# A minibinder for the Sog CHRD domain

The target is a CHRD domain of Sog, a dorsal-ventral patterning protein from Drosophila melanogaster. All structures and outcomes here are computed predictions, not measurements.

Target sequence: IFQTLLAPHSAESSTKSSGLAWVYLNTDGSLAYNIETEHVNTRDRPNISLIEEQGKRKAKLEDLTPSFNFNQAIGSVEKLGPKVLESLYAGELGVNVATEHETSLIRGRLVPRPV

Starting design, a 90-residue minibinder: SRYKKVELLKKVMDFVAEKLGLDKSKMSVEVIGWDLKVPGKGIYDHLLANLKVADQVIEMAESFARKEGYANADVFFAKNEIQIALLPPN

Computed backbone of the complex, before any changes:
């Protein structure tokens, strides 16, 4: 079980946008996710992505936007493979929420346990 | 300024096209507020095959941010575009 808070990484982004993400690894190798947002305006055409961060490289691995409805995205991602699972356990996987005007409105890095 | 942002993106586009052998006529540059984009179909797969090019793009963006007074540059590699967000100073 992995979770993160989603928060702005810049003080000048939306002052009230936030979120919380949970990711669960199913026995069949898929990742179930539940991502909740606050103050993310749908008219700004939000994009929710599963991202991988290795050093300074950030890659958008999966587009979770089709599952986003109002303030929540729920679904699963299949066939990520062992490389992505290693990234998940290494703390290199995260969730990003972008808009038309901000490449990263809020984001967070998934951790296996709160520390 | 917007002119310098476009200059950065053209340098990134030129560099990536040269190093990855991509057709510049199928690439572009976009400036949307603080978000800078270099669209290119399938660009991520090519960058995965040559991570040194990706690292250099990051350095170009970070160097630009330092030179122009931004706090930092945030670079994402998406399937069909490179995305650069300039983080404003505190």

The binder's third strand pairs with a target strand through backbone hydrogen bonds from binder Phe77 to target Lys58 and Lys60. Next door, binder Phe76 nestles among target Ile51, Lys58, Lys60, Asn96, Thr103, Ser104 and Arg107. The binder meets this basic surface with acids: Asp55 forms a salt bridge with target Arg57, Glu62 with Lys56, and Asp74 with Lys58 and Arg107.

Each mutant makes changes to the template, the best binder so far, beginning with this design.

## 1. Trp34 to Asn, Asp35 to Leu

Trp34 lies in a loop and has no lasting target contact, while Asp35, on the second strand, hydrogen-bonds to target Thr103. The pair leaves the predicted association about level with the template's, and neither change is kept. Leu35 only grazes target Glu100 and Thr103, suggesting that the lost hydrogen bonds contribute little net benefit.

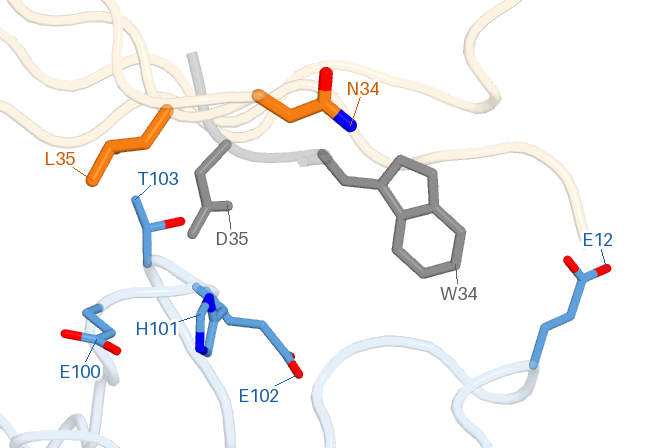
Trp34 to Asn and Asp35 to Leu near target Glu100 to Thr103, with old side chains gray, new ones orange and target residues blue. Dashes in these pictures mark polar contacts in a single prediction; only those that persist from model to model count as bonds in the text.

## 2. Trp34 to Asn, Asp35 to Leu, Ile58 to Glu

The same pair is joined by a change at Ile58, which rests against target Lys56 and Arg57 from the third helix. Predicted affinity trails the template's by a wide margin, and no reliable bound arrangement emerges. Since the pair alone is neutral, Glu58 is the likely cause. Despite its complementary charge, it may be a poor substitute for hydrophobic packing against those long side chains.

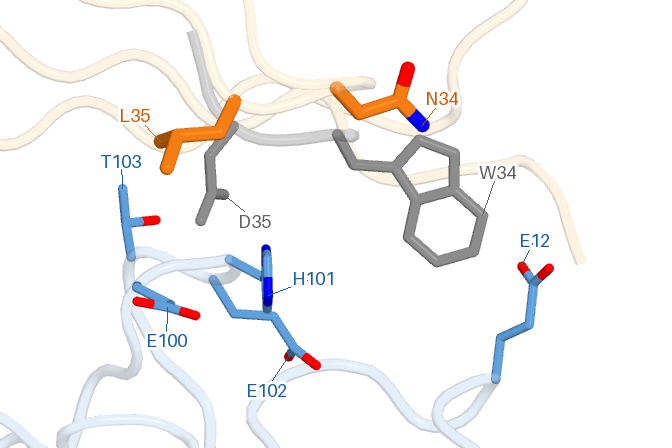
Trp34 to Asn and Asp35 to Leu, with target Glu12 and Glu100 to Thr103.

## 3. Ile32 to Arg, Asp55 to Gln

Ile32, on the first strand, brushes target Glu100; Asp55, on the third helix, pairs with target Arg57. Together the changes seem highly unfavorable to predicted binding, and the binder cannot be placed with confidence. Losing the salt bridge or adding positive charge against a basic target could each be responsible.

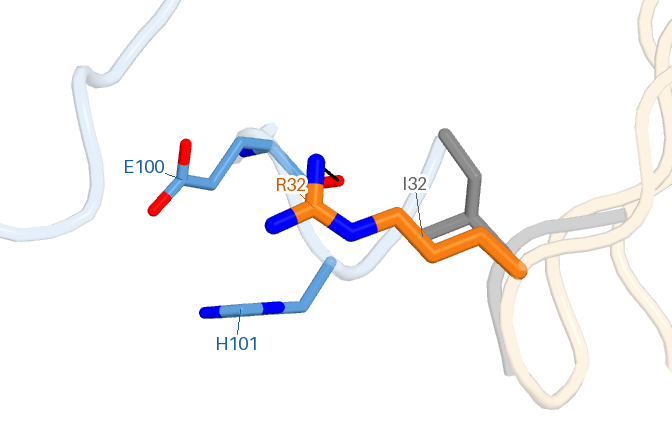
Ile32 to Arg, with target Glu100 and His101.

## 4. Asp55 to Tyr, Phe76 to Tyr, Gln83 to Tyr

Today's mutant alters the salt bridge to target Arg57, the enclosed Phe76, and fourth-strand Gln83, which hydrogen-bonds to target Lys60. Predicted call: greatly reduces binding. The modelled placement is too uncertain to read contacts from. An added hydroxyl may crowd the Phe76 pocket, but no change can be singled out.

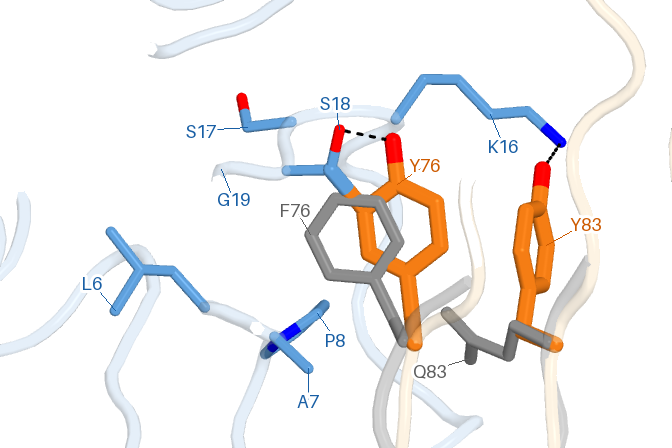
Phe76 to Tyr and Gln83 to Tyr, with the template overlaid on the mutant's pose near target Leu6 to Pro8 and Lys16 to Gly19.

## 5. Asp35 to Leu

Asp35, the hydrogen-bonding partner of target Thr103, now changes alone. The mutant is expected to keep roughly the template's affinity and is not carried forward. Leu35 makes only glancing contact with Thr103, while binder Trp34 reaches target His101 and binder Tyr44 reaches target Leu61, perhaps offsetting the lost bonds.

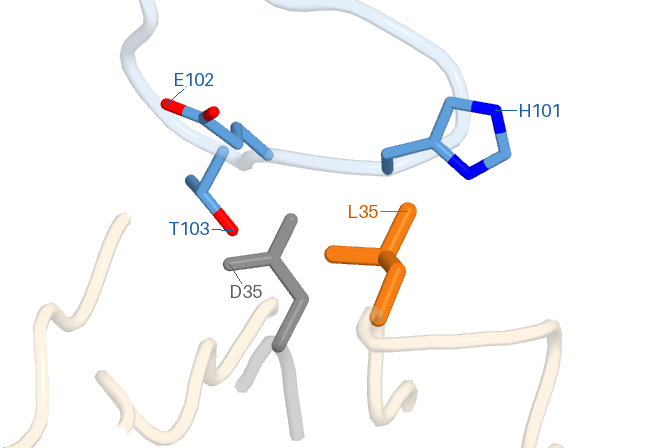
Asp35 to Leu, with target His101, Glu102 and Thr103.

## 6. Ile32 to Thr

Ile32 has only a light touch on target Glu100. Relative to the template, threonine does not appreciably alter the computed association, so isoleucine stays. Thr32 skims target Glu100 and His101, consistent with a peripheral position that accepts another β-branched residue.

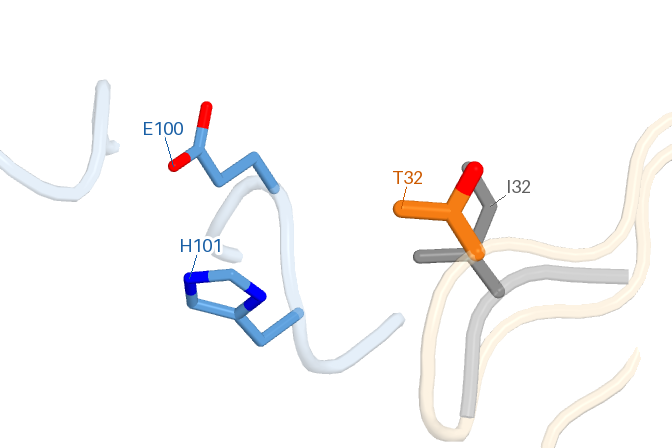
Ile32 to Thr, with target Glu100 and His101.

## 7. Val75 to Tyr

Val75, on the pairing strand, scarcely reaches target Lys56 and Lys58. The predicted affinity with tyrosine about equals that of the template, which stands. Tyr75 leans on Lys56 and makes a backbone hydrogen bond with Lys58, but binder Phe76 loses target Ile51, so the effects may cancel.

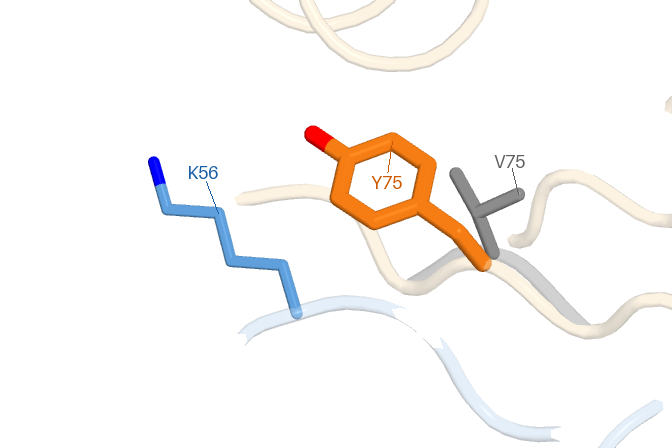
Val75 to Tyr, with target Lys56.

## 8. Asp35 to Leu, Asp74 to Glu

Asp35 bonds to target Thr103, and third-strand Asp74 bridges target Lys58 and Arg107. In the model, this combination is unfavorable to binding. Glu74 keeps only the Arg107 salt bridge, and binder Phe76 loses target Asn96 and Ser104. As Leu35 alone is neutral, the longer acid probably fits less well and disturbs nearby packing.

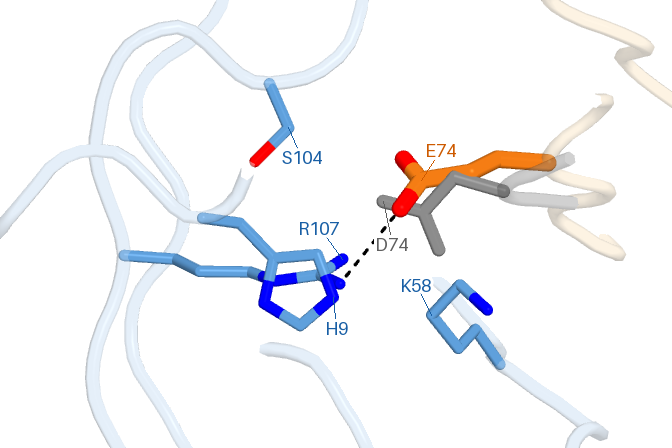
Asp74 to Glu, with target His9, Lys58, Ser104 and Arg107.

## 9. Tyr44 to Gln, Phe77 to Leu, Ala85 to Gln

Tyr44, on the second helix, lies against target Ala59, the Phe77 ring meets target Arg57, and fourth-strand Ala85 just reaches target Thr103. Predicted call for the three together: greatly enhances binding. This mutant becomes the template.

Gln44 hydrogen-bonds to the backbone of target Lys60, while Gln85 rests on target Thr103 and bonds to the backbone of Ser104. Leu77 preserves the strand pairing, and binder Leu48 now covers target Ala59. The glutamines plausibly satisfy exposed backbone groups while removing two rings eases the fit, though this mutant cannot apportion the credit.

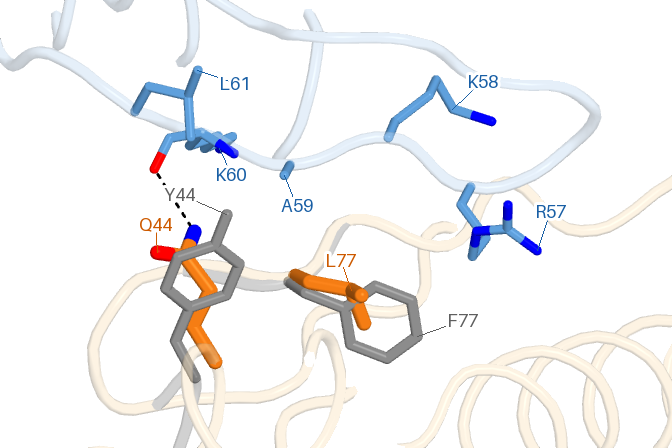
Tyr44 to Gln and Phe77 to Leu, with target Arg57 to Leu61.

## 10. Asp74 to Glu, Leu77 to Phe

Asp74 pairs with target Lys58 and Arg107, and Leu77 holds the target strand through its backbone. The mutant is predicted to lose a little affinity and is set aside. Glu74 retains both salt bridges and Phe77 regains target Arg57, so the local contacts do not explain the dip.

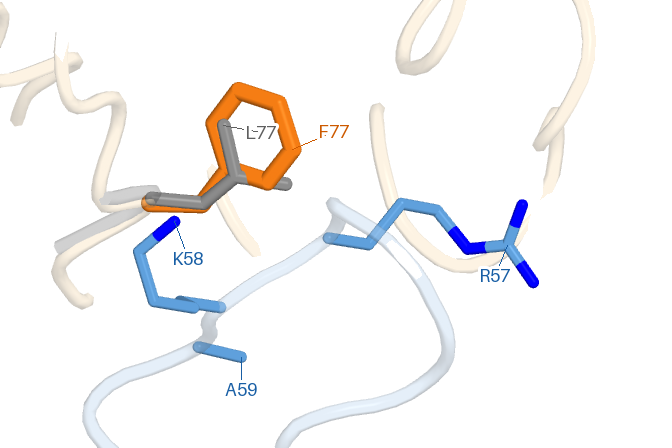
Leu77 to Phe, with target Arg57, Lys58 and Ala59.

## 11. Lys26 to Gly, Gln44 to Tyr, Leu77 to Phe

Loop residue Lys26 has no regular target partner, whereas Gln44 and Leu77 both bond to the target's backbone. Relative to the template, these changes weaken the predicted association. Tyr44 returns to target Ala59, binder Leu48 loses that contact, and position 44 no longer bonds to target Lys60. This suggests that Gln44 and Leu77 are useful together, although an effect of Gly26 is not excluded.

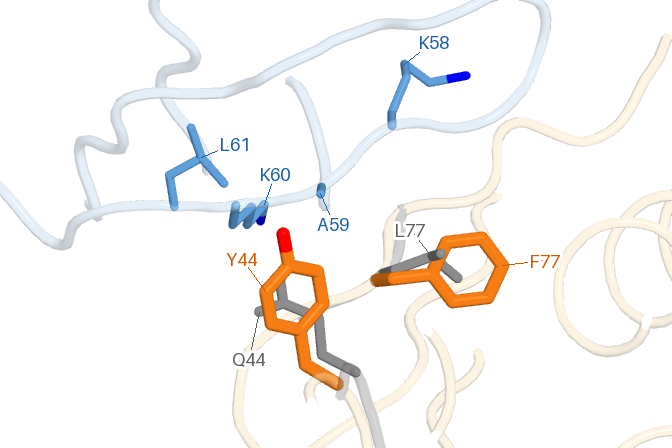
Gln44 to Tyr and Leu77 to Phe, with target Lys58 to Leu61.

## 12. Asp74 to Gln

This change removes the charge that pairs with target Lys58 and Arg107. Computed affinity roughly matches the template's, and Asp74 stays. Gln74 hydrogen-bonds to target His9 and Arg107, which apparently compensates. Glutamine is as long as glutamate, so length alone cannot explain the Glu74 results.

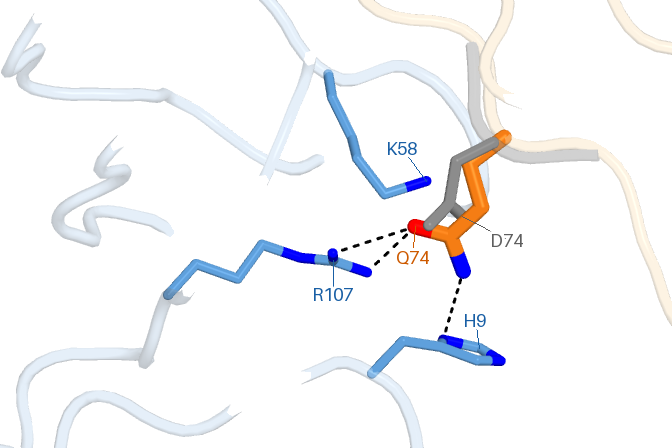
Asp74 to Gln, with target His9, Lys58 and Arg107.

## 13. Asp35 to Leu, Glu68 to Gln

In this template Asp35 touches target Glu102 and bonds to Thr103, while third-helix Glu68 makes no persistent contact. The pair appears favorable to predicted binding and is carried forward. Leu35 settles against target His101, binder Gln83 bonds to Thr103, and binder Phe76 regains target Ile51.

Removing an acid beside target Glu102 may relieve repulsion. However, Leu35 is neutral in the starting design, and Gln68, though it gains no contact, is not tested separately.

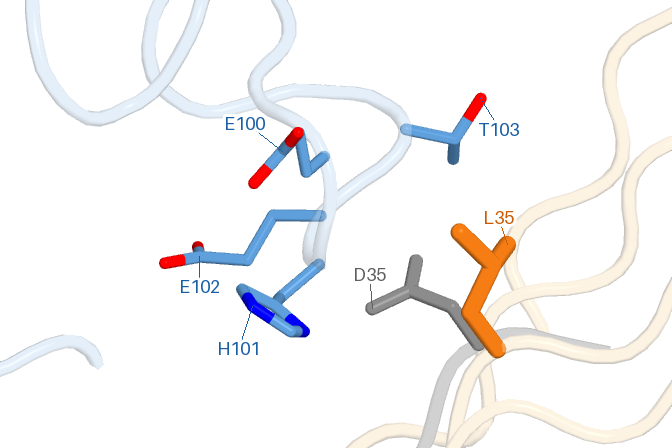
Asp35 to Leu, with target Glu100 to Thr103.

## 14. Leu48 to Phe

Next is Leu48, which covers target Ala59 from the second helix. Predicted call: essentially no effect on binding, so leucine stays. Phe48 meets the same alanine, and its extra bulk seems to find nothing more to touch.

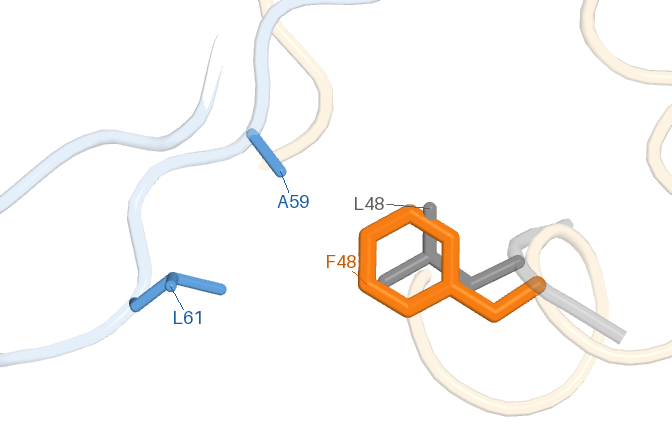
Leu48 to Phe, with target Ala59 and Leu61.

## 15. Lys11 to Glu

Lys11 sits on the first helix without a stable target contact. The mutant is expected to gain slightly in affinity and becomes the template. Glu11 also stays clear of the target, while binder Leu87 picks up target Ser10. Direct contacts offer no clear explanation, but a more negative binder may suit the basic site at long range.

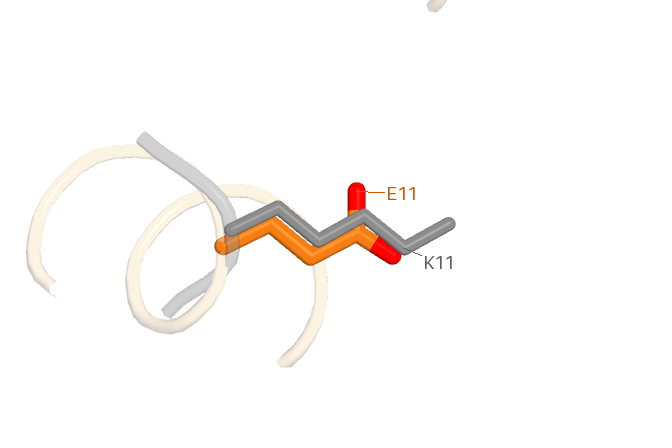
Lys11 to Glu, with no target residue close enough to draw.

## The final design

The best design is mutant 15: SRYKKVELLKEVMDFVAEKLGLDKSKMSVEVIGWLLKVPGKGIQDHLLANLKVADQVIEMAESFARKQGYANADVFLAKNEIQIQLLPPN

It carries Lys11 to Glu, Asp35 to Leu, Tyr44 to Gln, Glu68 to Gln, Phe77 to Leu and Ala85 to Gln. Its predicted binding is far better than the starting design's, and its interface is modelled with confidence.

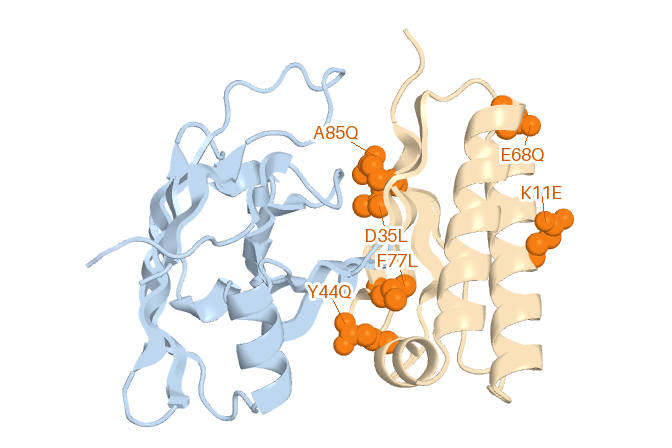
The final complex, with the target pale blue, the binder pale orange and side chains that differ from the start as orange spheres.

## What this target wants

The predictions favor a binder strand paired with target Lys58 and Lys60, with Phe76 filling the adjoining pocket. On the third helix, they favor hydrophobic Ile58 against target Lys56 and Arg57, flanked by the acids Asp55 and Glu62. The largest predicted gain comes from glutamines at binder positions 44 and 85, both reaching target backbone, combined with leucine at 77. Binder position 74 accepts aspartate or glutamine facing target Arg107. Leu35 with Gln68 adds a further gain, and Glu11 a slight one.

The predictions argue against glutamate at binder position 58 and, less firmly, at 74. Replacing Asp55 or Phe76, or restoring the rings at 44 and 77, also looks risky, though that evidence comes only from combined changes. Extra aromatic bulk at 48 or 75 brings no predicted benefit.